Antibody variants against a Lactobacillales replicase

This site on a Lactobacillales replicase asks an antibody to cover exposed aromatic and aliphatic side chains while also pairing with nearby charges of both signs.

Target sequence: MKVIYKGRGQGKTYDMIKLASENKGYILCSTFQQAQHIYDLSKDMGLSIHFPITYSDLPLTKRQRIDSILIDNAEDFIEKSVGKNVSAISITDKEG

Starting antibody Fv: VH: QITLKESGPTLVKPTQTLTLTCTVSGFSLTENNVHWIRQPPGKALEWLGVIRKDGFVNYNAAFMSRLTITKDNSKNQVVLTMNNMDPVDTATYYCARQEGIRYDFDYWGQGTLVTVSS VL: DIQMTQSPSSLSASVGDRVTITCKASQDILTEPAWYQQKPGKAPKLLIYDADIRETGVPDRFSGSGYGTDFTFTISSLQPEDIATYFCQQGHDYKVTFGQGTKLEIK

Computed backbone of the complex, before any changes:
Amino acid sequence: MKVIYKGRGQGKTYDMIKLASENKGYILCSTFQQAQHIYDLSKDMGLSIHFPITYSDLPLTKRQRIDSILIDNAEDFIEKSVGKNVSAISITDKEG
Amino acid sequence: QITLKESGPTLVKPTQTLTLTCTVSGFSLTENNVHWIRQPPGKALEWLGVIRKDGFVNYNAAFMSRLTITKDNSKNQVVLTMNNMDPVDTATYYCARQEGIRYDFDYWGQGTLVTVSS
Amino acid sequence: DIQMTQSPSSLSASVGDRVTITCKASQDILTEPAWYQQKPGKAPKLLIYDADIRETGVPDRFSGSGYGTDFTFTISSLQPEDIATYFCQQGHDYKVTFGQGTKLEIK
Repeated sequence: MKVIYKGRGQGKTYDMIKLASENKGYILCSTFQQAQHIYDLSKDMGLSIHFPITYSDLPLTKRQRIDSILIDNAEDFIEKSVGKNVSAISITDKEG
Repeated sequence: QITLKESGPTLVKPTQTLTLTCTVSGFSLTENNVHWIRQPPGKALEWLGVIRKDGFVNYNAAFMSRLTITKDNSKNQVVLTMNNMDPVDTATYYCARQEGIRYDFDYWGQGTLVTVSS
Repeated sequence: DIQMTQSPSSLSASVGDRVTITCKASQDILTEPAWYQQKPGKAPKLLIYDADIRETGVPDRFSGSGYGTDFTFTISSLQPEDIATYFCQQGHDYKVTFGQGTKLEIK
């Protein structure tokens, strides 16, 4: 799993669009408006991505072929899923 | 046992408003999207719009000035309203289910032919 | 909007023939298109989605392929019951467009 950890306004969404275009993945974001914004930005960048999926599209069905998911603003998704603020997360670094 | 069925008038006069109801069975409108699609006689299918499981509606821009799609989740009904009908709007009107995230339609209603004529 | 240009508009073939229908998208739609069969007086029936996945209950003779802008639908051995019009369809940009259709007749 790749983790993009950067400060606010440091191009994380642009990085996600590049990755989604390269690996043919779906970007998961919070709302349709954000999905539309990301899609429009990909067109401005000259990149081809699937239209992003939103929290309301979950859970995903087994019928569709989905090989890769890229979670934009993962902290928002985690807190939405828990229903409270989250103080910490742990992630295993698999670089070796 | 998944079904969709379109109902409403089959004859409409020019300038009148068309209202069609899609009644669904075997799935929930809170878990699936429903689309309206029409087919003029002998011509290609034309997508009109979608009402999503969360209630968001997306319309074909060519029709959005005169088109409204609503639903009642508890009645299993999706309603199409199209204002200012014209003879070129004569078509078979279908409702169809989208189960997954991609816009493809695994179940369709049988369709209802709407004729717009004086 | 993304246009789907389908070819040919009609064709005639014999039982047992291999039939190929193509669809060209006006922009890159990855592997997202679907293919439908429509018999006279009936609603369309989904055959192929995600460019190459057969819908449940669809015979093995129907297949799809393609990536980007160029997509192909194939009937490997035409059967008498395959008389129909076939459509491609995309929904890549959260909007739906259909090809104009290919009318398939049997000699």

All structures and binding effects here are computed, and experiments might show otherwise. Numbering is sequential along each chain. Each design is made from the best one so far, called the parent.

The first design combines heavy-chain K53→Y and R102→Q. The lysine contacts target S56 and D57, and the arginine hydrogen-bonds to target Y26. The complex is predicted to bind less tightly than the parent's. The glutamine keeps the Y26 bond and the tyrosine adds hydrogen bonds to S56 and D57, so the contacts do not readily explain the loss.

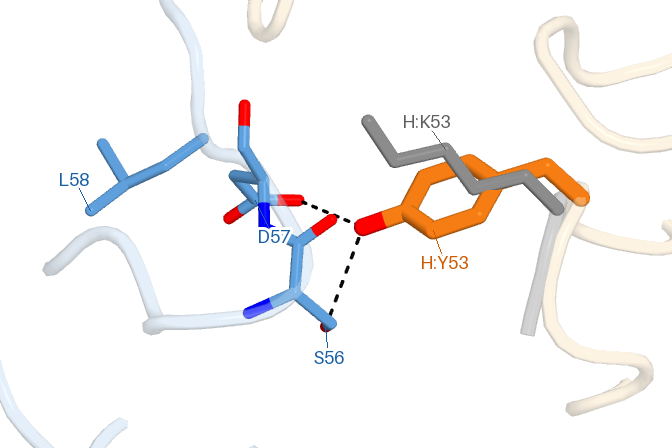
Heavy-chain K53→Y beside target S56, D57 and L58, with the old side chain gray, the new one orange and the target residues blue. These views use one predicted model apiece and draw its polar contacts as dashes; the text counts only contacts that most of the models share.

Light-chain E32→D shortens a side chain that hydrogen-bonds to target H50 and rests against it. The variant is expected to keep the parent's affinity. Aspartate makes no lasting contact, suggesting that this bond contributes little. Ties like this leave the parent in place.

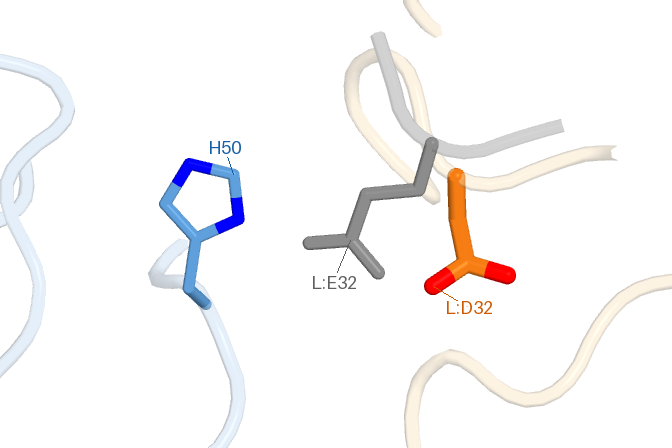
Light-chain E32→D beside target H50.

Heavy-chain R102→H replaces the arginine bonded to target Y26. Predicted affinity is about unchanged. Histidine keeps the bond and lies against the tyrosine, so a full positive charge seems unnecessary here.

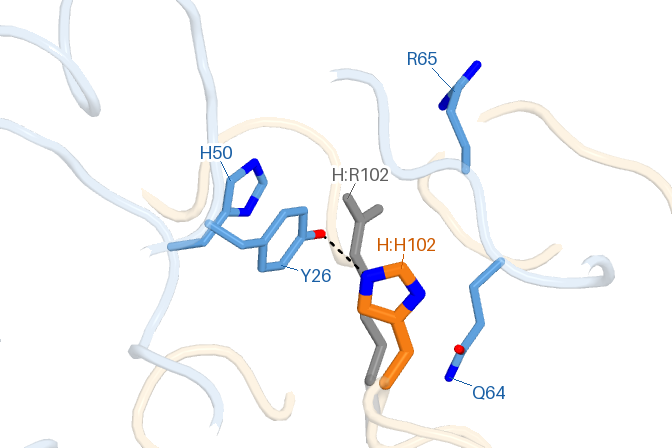
Heavy-chain R102→H with target Y26, H50, Q64 and R65.

Light-chain L30→N and H92→M come together. The leucine covers target I49 and H50, while the histidine hydrogen-bonds to target Y39 and the I49 backbone. The modelled complex binds less tightly. Asparagine touches only H50, and methionine lies against target Y39, H50 and F51 without either bond. Lost nonpolar contact or lost hydrogen bonding could be responsible.

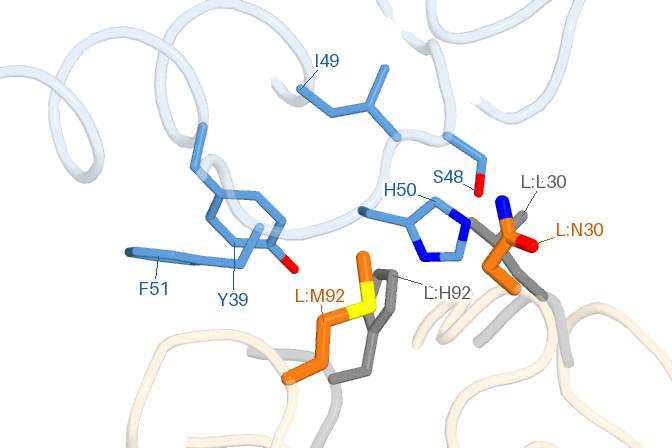
Light-chain H92→M and L30→N with target Y39, I49, H50 and F51.

Light-chain Y94→R replaces a ring that sits against target F32 and F51. The variant is predicted to gain affinity and becomes the parent. Arginine touches the same two phenylalanines. Its positive charge may interact favorably with their rings, though the contacts alone do not establish this.

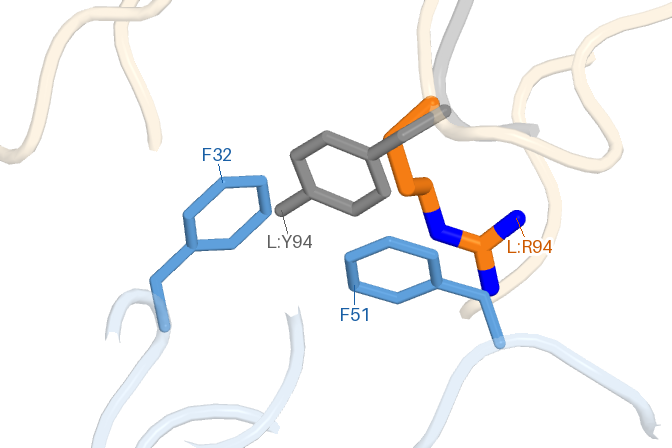
Light-chain Y94→R beside target F32 and F51.

Light-chain H92→R and R94→F alter the histidine bonded to target Y39 and I49 and the arginine against target F32 and F51. Computed affinity is greatly reduced. The new residues keep those neighbors, but the Y39 hydrogen bond disappears. That loss, the removal of charge beside the phenylalanines, or both may matter.

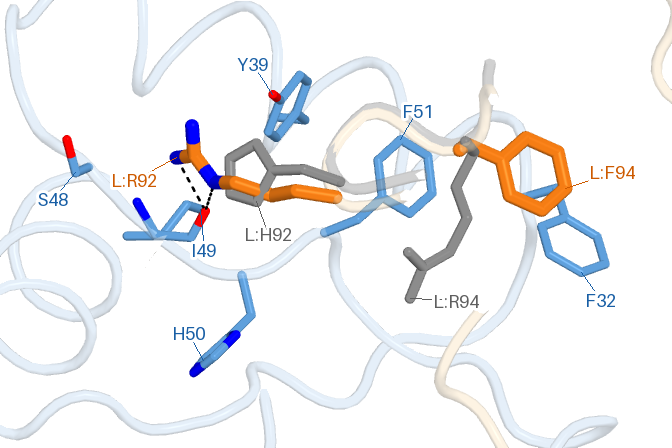
Light-chain H92→R and R94→F with target F32, Y39, I49 and F51.

Heavy-chain D54→S removes a carboxylate that hydrogen-bonds to target S56. The complex is predicted to bind about as tightly as before. Serine only grazes S56, while heavy-chain E99 gains contact with target T61 and R63. The bond may be dispensable, or its loss may be offset.

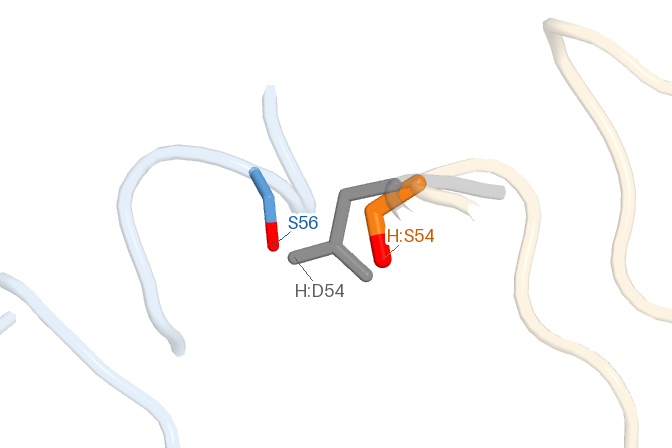
Heavy-chain D54→S beside target S56.

Heavy-chain I101→V trims a CDR-H3 residue nestled among target Y26, I53, D57, Q64 and I66. The variant is expected to retain the parent's affinity. Valine keeps contact with I53 and D57, and its backbone hydrogen-bonds to Q64. A smaller branched hydrophobe apparently suffices.

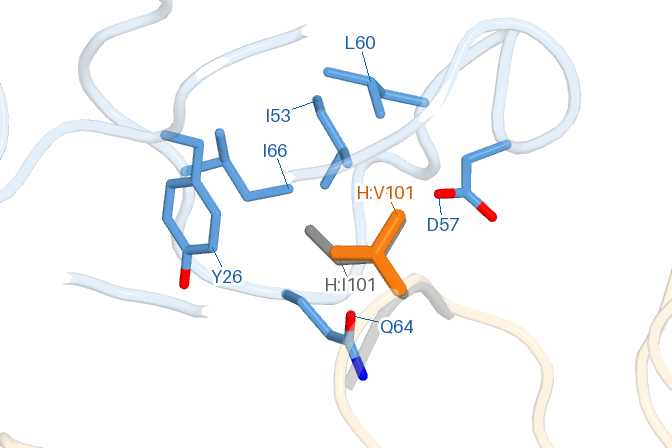
Heavy-chain I101→V among target Y26, I53, D57, Q64 and I66.

Heavy-chain I101→K puts a charge in that same cluster, while light-chain H92→I replaces the partner of target Y39 and I49. Predicted affinity is reduced. Lysine hydrogen-bonds to target Y26, the new isoleucine scarcely reaches the target, and heavy-chain R52 loses its salt bridge to target D57. Partly burying a charge and losing polar contacts are both plausible costs.

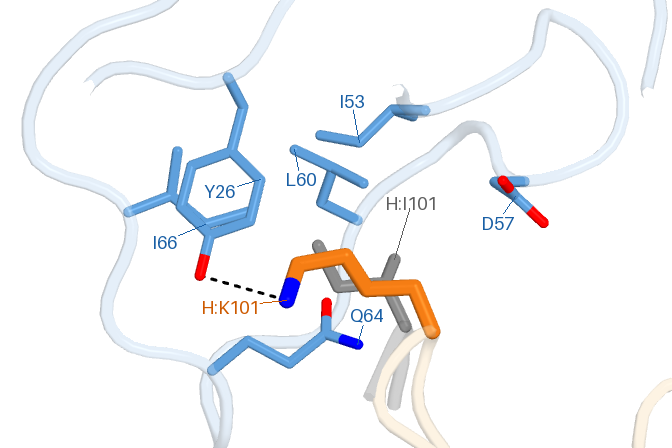
Heavy-chain I101→K among target Y26, I53, D57, Q64 and I66.

Light-chain H92→F and R94→I make two positions nonpolar, the first facing target Y39 and I49, the second target F32 and F51. The modelled complex binds less tightly than the parent's. All four neighbors stay in contact, but the histidine's hydrogen bonds and the arginine's charge are gone, suggesting that nonpolar contact cannot replace both.

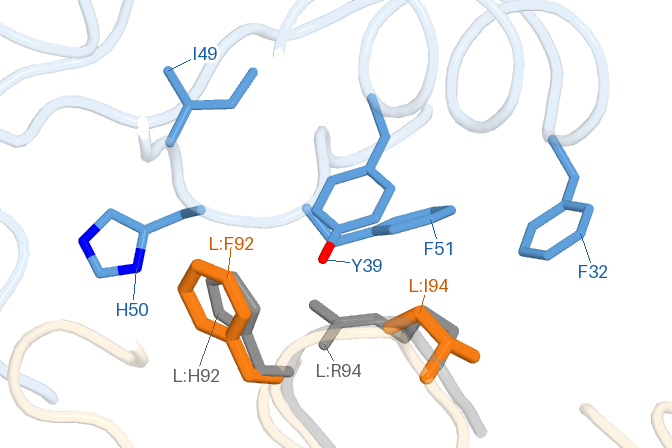
Light-chain H92→F and R94→I with target F32, Y39, I49 and F51.

Heavy-chain R102→L replaces the hydrogen-bond partner of target Y26, and light-chain K95→R changes a residue with no stable target contact. The variant is predicted to gain affinity, and both changes carry forward. Leucine only brushes Y26, as arginine does target Q36, while light-chain D50 gains a salt bridge to target R65. The benefit may be indirect, but that bridge also appears in the weaker first design, and neither change can be credited alone.

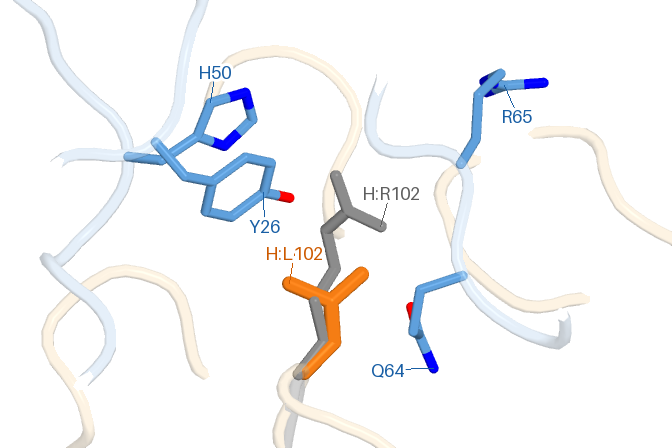
Heavy-chain R102→L with target Y26, H50, Q64 and R65.

Light-chain Y49→W and R95→N alter a framework tyrosine bonded to the backbone of target R63 and the arginine near target Q36. Computed affinity is essentially unchanged. Tryptophan lies against target R63 and Q64, and asparagine makes no steady contact. The broader ring may compensate for the lost bond.

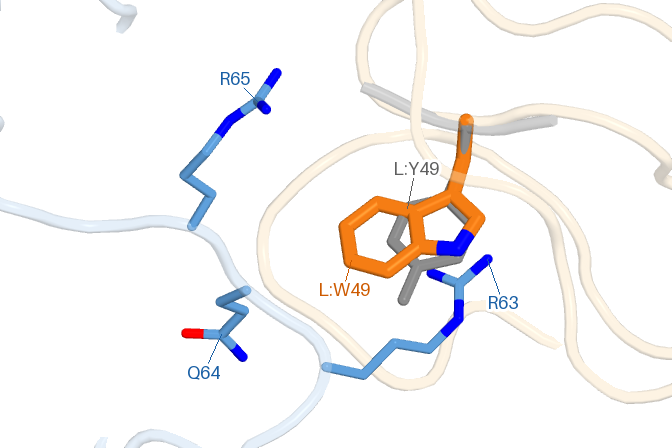
Light-chain Y49→W beside target R63, Q64 and R65.

Light-chain H92→W enlarges the histidine, which in this parent touches and hydrogen-bonds to target Y39. The complex is predicted to bind less tightly. Tryptophan reaches target Y39, K43 and I49 and bonds to the I49 backbone, but loses the Y39 bond. This lone change suggests that histidine's size or bonding geometry is worth more than added surface.

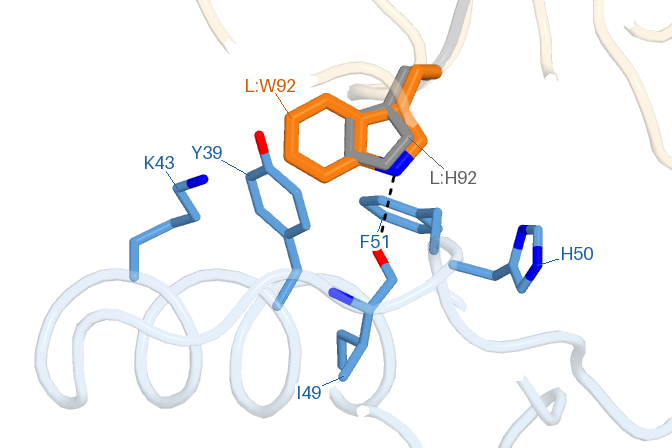
Light-chain H92→W with target Y39, K43, I49, H50 and F51.

Heavy-chain I101→Q changes the isoleucine among target Y26, I53, D57, Q64 and I66, and light-chain D93→W replaces an aspartate against target Y39. The variant is expected to lose affinity sharply. Glutamine retains only I53 and Q64, while tryptophan touches target Y39 and F51. Poorer filling of the cluster is a likely cost, though the bulky tryptophan may contribute.

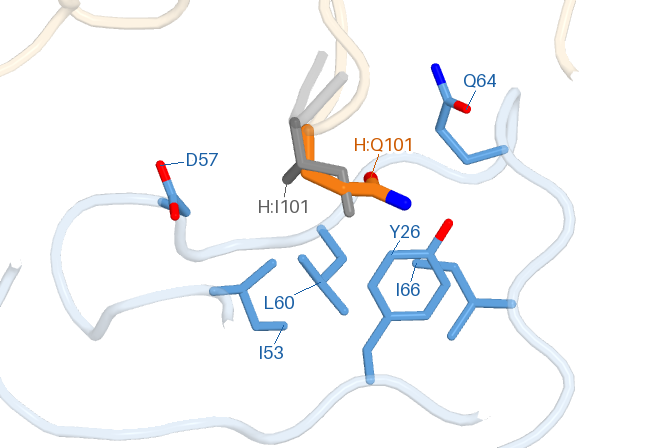
Heavy-chain I101→Q among target Y26, I53, D57, Q64 and I66.

Heavy-chain K53→R and light-chain L30→F enlarge the lysine at target S56 and D57 and the leucine at target I49 and H50. Predicted affinity stays about level. Arginine keeps the bond to the S56 backbone, and phenylalanine extends to target K24 and S48. Both larger side chains seem to fit without net benefit.

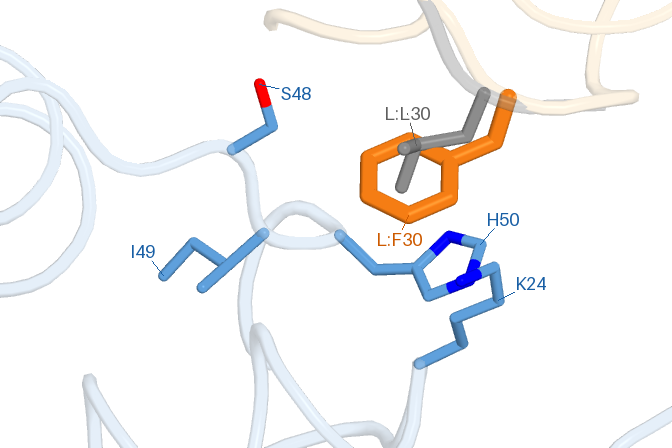
Light-chain L30→F with target K24, S48, I49 and H50.

Heavy-chain F56→Y adds a hydroxyl to a ring against target F32 and Q33, and light-chain E32→Q neutralizes the partner of target H50. The modelled complex binds about as tightly as the parent's. The ring contacts and the H50 hydrogen bond persist, again suggesting that the glutamate is replaceable.

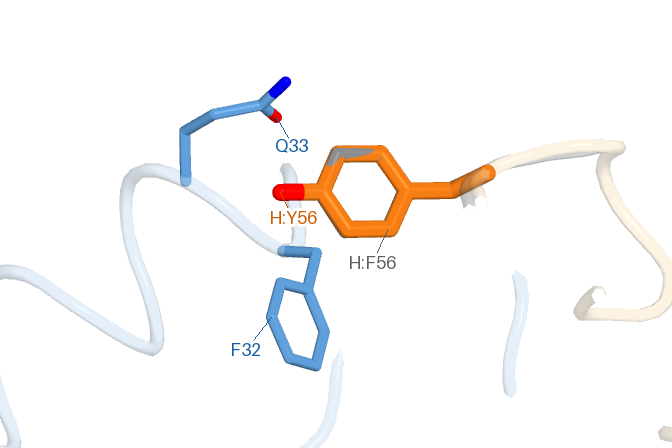
Heavy-chain F56→Y beside target F32 and Q33.

The best design overall carries heavy-chain R102→L with light-chain Y94→R and K95→R, and its predicted binding is far better than the start's.

Final sequence: VH: QITLKESGPTLVKPTQTLTLTCTVSGFSLTENNVHWIRQPPGKALEWLGVIRKDGFVNYNAAFMSRLTITKDNSKNQVVLTMNNMDPVDTATYYCARQEGILYDFDYWGQGTLVTVSS VL: DIQMTQSPSSLSASVGDRVTITCKASQDILTEPAWYQQKPGKAPKLLIYDADIRETGVPDRFSGSGYGTDFTFTISSLQPEDIATYFCQQGHDRRVTFGQGTKLEIK

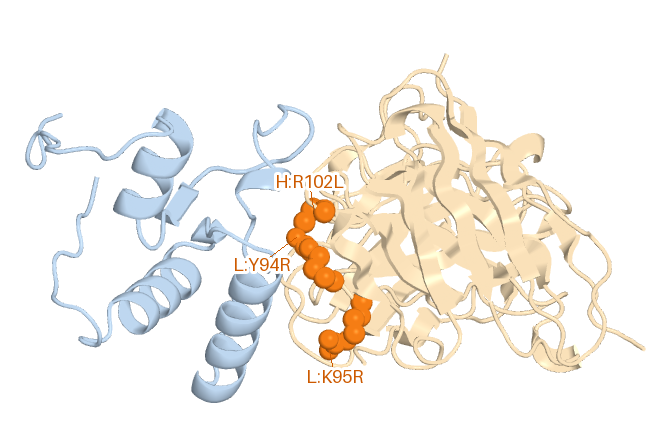
The final complex, with the target pale blue, the binder pale orange and the side chains that differ from the start as orange spheres.

The predictions favor arginine at light-chain 94 against target F32 and F51, histidine at light-chain 92 bonded to target Y39, and a branched hydrophobe at heavy-chain 101 beside target I53. They favor heavy-chain L102 and light-chain R95 as a pair. Around these, heavy-chain R52 forms a salt bridge with target D57, heavy-chain D104 and light-chain E55 with target R63, and light-chain D50 and D52 with target R65, although no design changes these residues.

Light-chain 32 and heavy-chain 54 tolerate shorter polar side chains. The predictions argue against replacing light-chain H92, making light-chain 94 nonpolar, or putting a polar side chain at heavy-chain 101, with the last two cautions resting only on combined changes. Extra contact from a larger aromatic ring brings no predicted gain in any design that has one.